Changing a minibinder against 5-hydroxyisourate hydrolase

The target is 5-hydroxyisourate hydrolase: MSLSTHVLDTARGRPAPGLQVTCERRDGDGWQHLTTRETNDDGRIGDLLGREELTAGVHRLTFATGAWAAAHGRETFWPEVTVTFEIAAPDEHHHVPLLLSPFGYSTYRGS

The starting minibinder is: RTREAIKELAGAEPEINVLLDSDEDQDILIVAMTVRGRELPPVLIDLKKRYPRKISDAALEAIGDEFFDEVIAKVRAILANQ

Structure prediction before any mutation:
Amino acid sequence: MSLSTHVLDTARGRPAPGLQVTCERRDGDGWQHLTTRETNDDGRIGDLLGREELTAGVHRLTFATGAWAAAHGRETFWPEVTVTFEIAAPDEHHHVPLLLSPFGYSTYRGS
Amino acid sequence: RTREAIKELAGAEPEINVLLDSDEDQDILIVAMTVRGRELPPVLIDLKKRYPRKISDAALEAIGDEFFDEVIAKVRAILANQ
Repeated sequence: MSLSTHVLDTARGRPAPGLQVTCERRDGDGWQHLTTRETNDDGRIGDLLGREELTAGVHRLTFATGAWAAAHGRETFWPEVTVTFEIAAPDEHHHVPLLLSPFGYSTYRGS
Repeated sequence: RTREAIKELAGAEPEINVLLDSDEDQDILIVAMTVRGRELPPVLIDLKKRYPRKISDAALEAIGDEFFDEVIAKVRAILANQ
């Protein structure tokens, strides 16, 4: 039971290592910071939130795509990408990936 | 074969990147294409819905052909919306 992400550079066909991802949970009208991590050499964070940290509620991931692009000599239209989603069953595994390119991005949750 | 079909449909040679997002609950094959300098929305194929058991490397080569029609249909739809 964890929250994970995977950042893939679809323009180059490779993972996006060293990309900072911040996870926050909605707290009234604002957001509570939970963690900030970096993707590994495979572009993954497997335990962005572990079992004891997963709770029900609205969450968001903020991907530091601009800083990553600058550090790797890449073009980007996206200084950051924020994906907001709801965790309804915190006892389940949640995977929220980012498919990233200079002028587009996609995310999904598998079935 | 897929490259040739996209070239015919779009009128230009595509650049194609294939990636895999493997996770506990899913294996998603990602086909990312650039046609005439324009990045298309990626095509996503859920491998676990199609192959619930583990697949050998040789079977993976055969899968590429099997997904041909699905990829072409999704590319056609994307291009029609542009």

All structures and binding outcomes here come from computation, not from measurement.

The first step makes the changes S22N, D23S and I28V. The binder's loop residues S22 and D23 hydrogen-bond to target R44 and H93 respectively, while I28, in its second strand, rests on target Y108. Which is predicted to bind more tightly, the variant or the start? The variant, which becomes the working design. N22 keeps the backbone bond to R44 and adds another through its side chain, S23 gives up the H93 bond, and V28 still meets Y108. Binder D25 also gains a backbone bond to target S111, and binder K54 a salt bridge to target D42. These polar links may explain the gain, though no single change can take the credit.

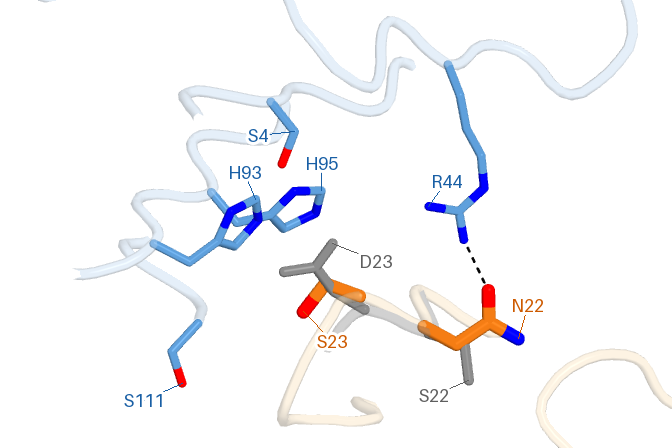
D23S and S22N, with old side chains in gray, new ones in orange, and target S4, R44, H93, H95 and S111 in blue. Dashes in these pictures mark polar contacts in a single prediction; the discussion ignores those that don't recur across predictions.

Next come L20A, I30L and L44F, all in the binder's strands. L20 grazes target H6 and L8, I30 leans on target L99, and L44 on target Y108. Are the changes expected to raise or lower affinity? To lower it sharply. The binder can no longer be placed reliably on the target. Perhaps this hydrophobic surface needs particular side-chain shapes.

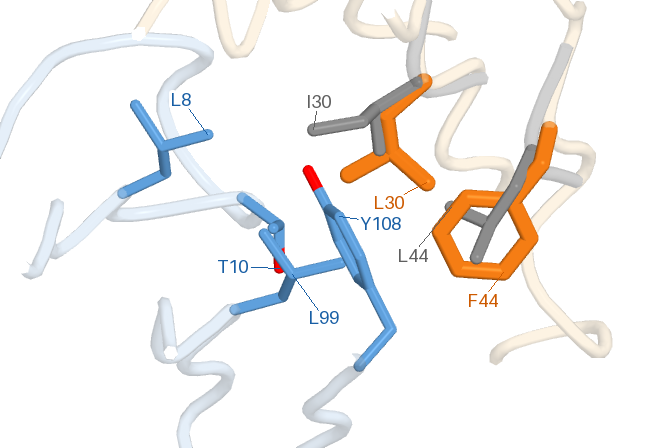
I30L and L44F with target L8, T10, L99 and Y108.

The binder's loop residue Q26 hydrogen-bonds to the backbone of target S111. Does Q26D make a better binder? No, the prediction is a worse one. Aspartate keeps that bond and adds one to the S111 side chain, but binder K54 loses its salt bridge to target D42, which may outweigh the addition.

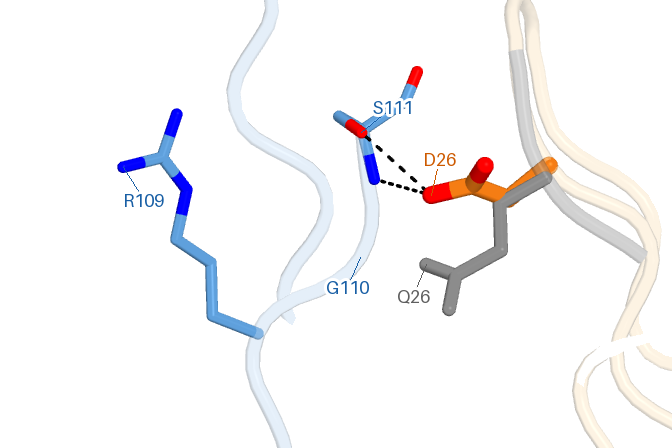
Q26D with target R109, G110 and S111.

L20V and D25F alter a strand residue that only brushes the target and the loop residue lying against target S111. Does this variant outperform the working design? No, it is predicted to fall far short. V20 stays peripheral, while F25 keeps the backbone bond and also reaches target H93. However, binder N22 loses its side-chain bond to target R44, and the salt bridge to target D42 goes. The aromatic contact seems a poor exchange.

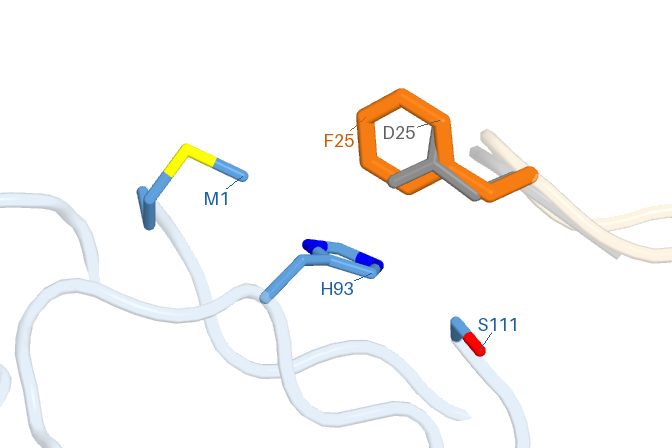
D25F with target M1, H93 and S111.

In the binder's first strand, N17 bonds to the backbone of target T10 and A11 and touches G13. Is N17H tolerated without loss of affinity? Yes, and predicted affinity improves greatly, so the working design takes it on. Histidine drops the T10 bond, keeps the A11 bond and lies against both R12 and G13. Elsewhere, binder E39 engages target F103, and binder E24 forms a backbone bond with target S111. A ring that can also hydrogen-bond probably suits this exposed stretch of target backbone.

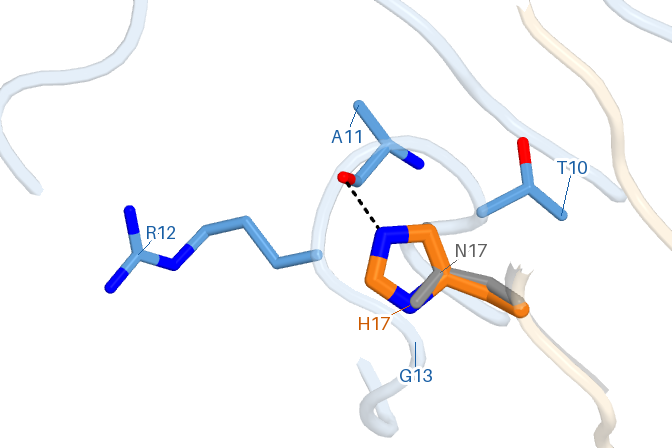
N17H with target T10, A11, R12 and G13.

Binder E15, in the same strand, has no lasting contact with the target. Which way does E15I move predicted binding? Steeply downward. Isoleucine makes no lasting contact either, yet binder L19 parts from target R14, and binder E39 from target F103. The effect is presumably indirect, since nothing at position 15 explains it.

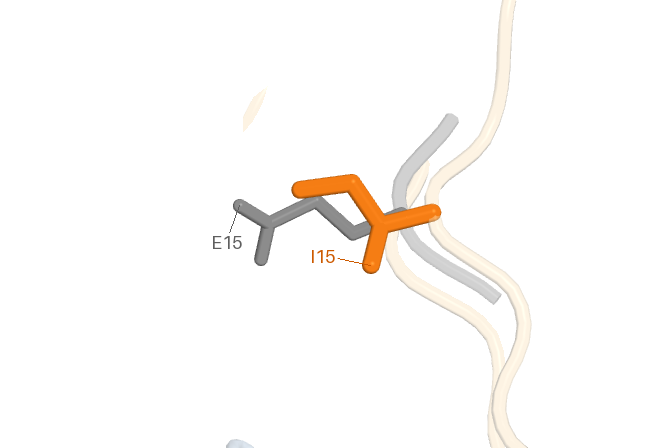
E15I, with no target residue near enough to draw.

S23A and R53W change two binder loop residues. S23 sits against target H95, and R53 against target R44, although both arginines are positive. Should the variant or the working design bind more tightly? The working design, by a wide predicted margin. A23 touches H95 and S111, and W53 still meets R44, but binder L19, Q26 and E39 all lose contacts. Any relief of charge repulsion apparently fails to cover those losses.

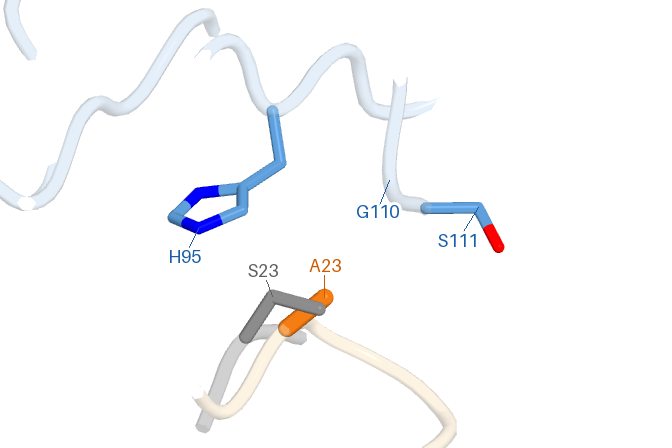
S23A with target H95, G110 and S111.

Another step combines H17F, L19T and R53Y. Binder H17 bonds to target A11, L19 nestles among target L8, T10, G13 and R14, and R53 lies by target R44. Is the set expected to enhance or reduce affinity? To reduce it greatly, with no dependable bound structure. Phenylalanine cannot make histidine's hydrogen bond and threonine offers less hydrophobic surface than leucine, so either could contribute, as could the tyrosine.

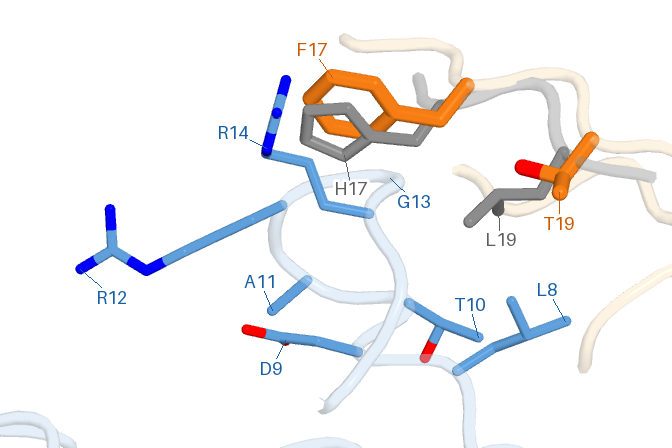
H17F and L19T with target residues L8 through R14.

D25H and E39R each remove a negative charge from a binder loop. D25 pairs with target S111 backbone to backbone, while E39 bonds to target S101 and the backbone of F103 and G104. Do they improve the binder? No, it is predicted to be much worse. H25 keeps its backbone bond, but R39 merely touches S101. Binder E24 trades its bond to target S111 for one to H93, and the salt bridges to target D42 and R14 disappear. One likely problem is that arginine cannot accept hydrogen bonds as glutamate does.

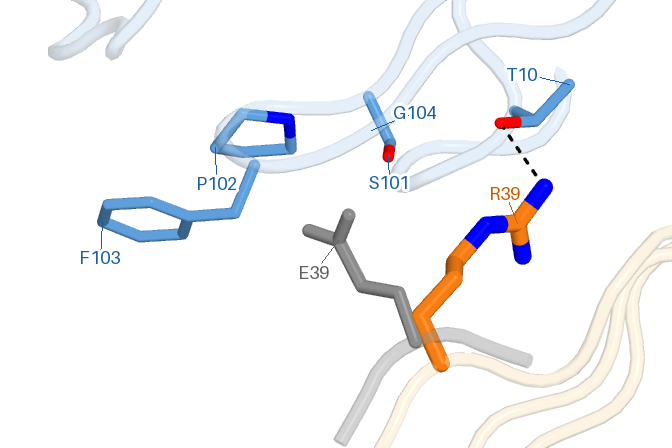
E39R with target S101, P102, F103 and G104.

S23D and R53A restore the original aspartate beside target H95 and trim the arginine beside target R44. Is it fair to say this variant beats the working design? No, its computed binding is far weaker. D23 bonds to target H93 and H95, but A53 falls out of contact, and links to target S111 and F103 are lost. R53 may be useful despite its charge, though this pair cannot establish that.

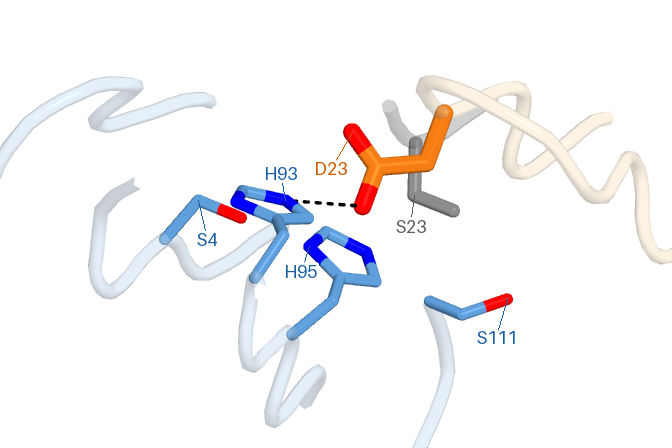
S23D with target S4, H93, H95 and S111.

H17Q, Q26E and I30M replace binder residues that contact target A11, S111 and L99 respectively. Can the binder absorb them without losing affinity? No, the predicted loss is large, and no trustworthy arrangement of the complex emerges. Losing the histidine ring or the branched isoleucine could matter, but the three changes cannot be separated.

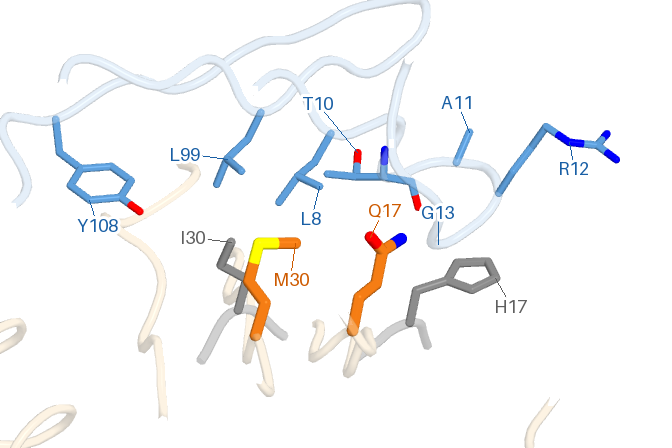
H17Q and I30M with target A11, R12, G13, L99 and Y108.

Q26D returns, now in a binder carrying H17, where Q26 still bonds to the backbone of target S111. In which direction does modelled binding go? Down, and by a lot. D26 preserves that bond, but binder E39 loses its hold on target F103 and G104. As before, the cost seems to arise away from the changed residue.

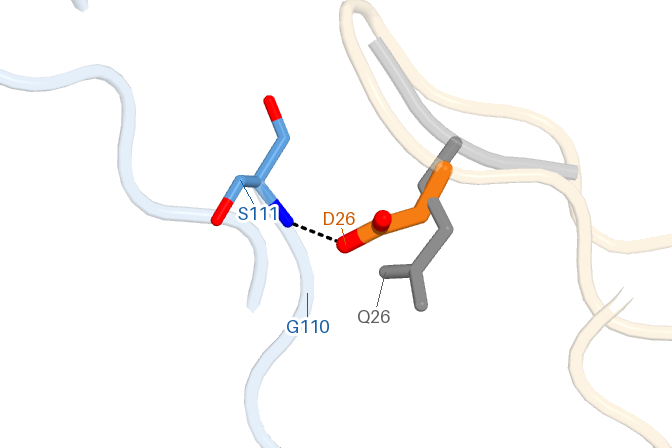
Q26D with target G110 and S111.

The next changes are E24D, I30W and D57Q. Binder E24 contacts target H93 and S111, I30 meets target L99, and D57, in the second helix, forms a salt bridge with target R14. Which is the tighter predicted binder, this variant or the working design? The working design, by far. The variant finds no convincing position on the target. Tryptophan may be too bulky here, and neutral glutamine cannot keep a salt bridge, but neither is tested alone.

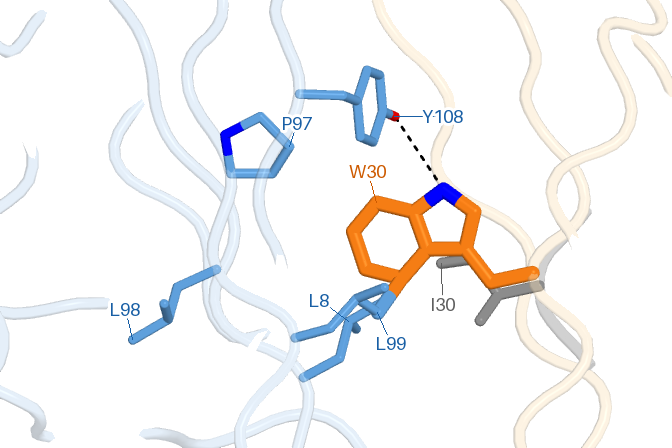
I30W with target L8, P97, L98, L99 and Y108.

G64, also in the binder's second helix, makes no persistent target contact. Is G64A expected to strengthen or weaken binding? Neither: it comes out about the same and is not kept. A64 likewise stays off the interface. Binder S23 gains a bond to target S111 while E24 and D25 lose their backbone bonds to it, possibly an even trade.

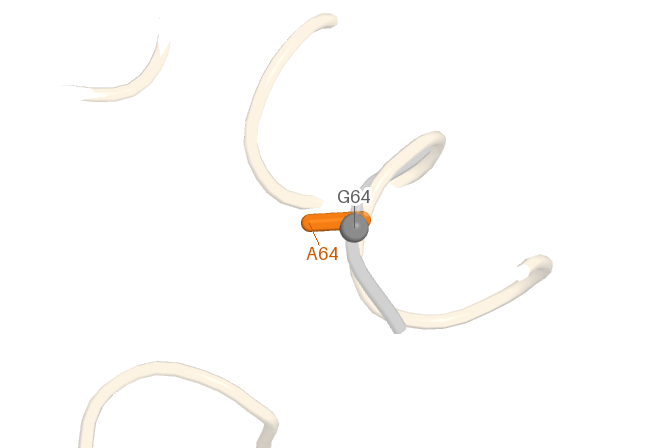
G64A, with no target residue within drawing range.

Now Q26D and G64A come together, replacing the glutamine bonded to target S111 and the helix glycine away from the interface. Does the pair make a better binder? Yes, it is predicted to, and both changes join the working design. D26 now only skims S111, and A64 has no steady partner on the target. In this same background Q26D alone is very harmful and G64A alone is neutral, so the gain belongs to the combination. Alanine might steady the helix, but the contacts do not explain the result.

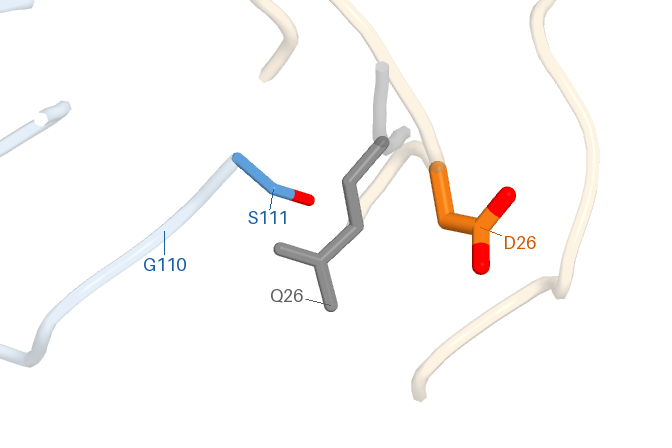
Q26D, made alongside G64A, with target G110 and S111.

In the binder's first strand, D21 hydrogen-bonds to target H6, H95 and Y108 and touches P97. Does D21T outperform the working design? No, it is predicted to bind far less well. T21 still touches Y108 but bonds only to H6. Binder N22 gains a backbone bond to target H95, while binder S23 loses its bonds to target S4 and H93, and binder L19 leaves target R14. A hydroxyl probably cannot sustain the network that a carboxylate organizes.

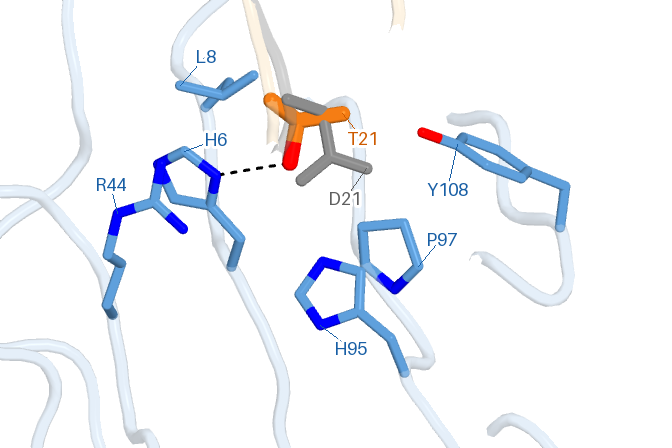
D21T with target H6, H95, P97 and Y108.

The best design carries N17H, S22N, D23S, Q26D, I28V and G64A. Its interface is modelled with confidence, and it is predicted to bind far better than the start: RTREAIKELAGAEPEIHVLLDNSEDDDVLIVAMTVRGRELPPVLIDLKKRYPRKISDAALEAIADEFFDEVIAKVRAILANQ

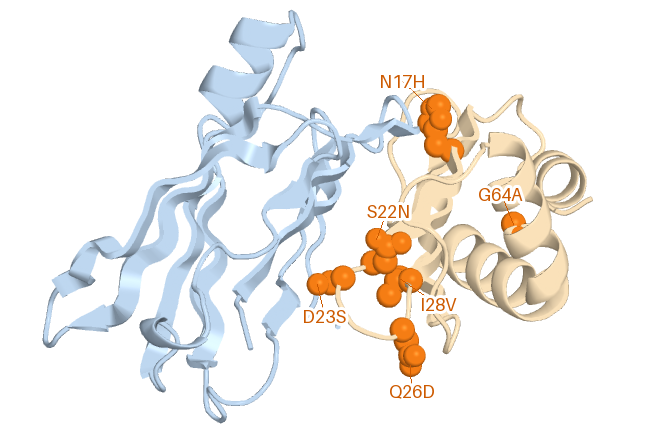
The whole final complex, with the target pale blue, the binder pale orange and side chains that differ from the start as orange spheres.

Against this target, the predictions favor a binder strand with histidine at 17 against target A11 to G13, leucine at 19 among target L8, T10 and R14, and aspartate at 21 bonding to target H6, H95 and Y108. Single changes support the choices at 17 and 21. Alongside, they favor modest aliphatic side chains at binder positions 28, 30 and 44 to cover target L99 and Y108, though that evidence comes from combined changes.

Around this core, the favored design is polar. Binder N22 and S23 bond to target R44, S4 and H93, the backbone of binder E24 and D25 holds target S111, and binder E39 reaches target S101, F103 and G104. Binder K54 and D57 pair with the opposite charges of target D42 and R14.

The predictions discourage trading these links for bulk, as every variant that introduces phenylalanine, tyrosine or tryptophan does much worse, always in company with other changes. The same holds for variants replacing binder I30 or R53. They also caution against treating a residue outside the interface, such as binder E15, as free to change, and they favor aspartate at binder position 26 only with alanine at 64.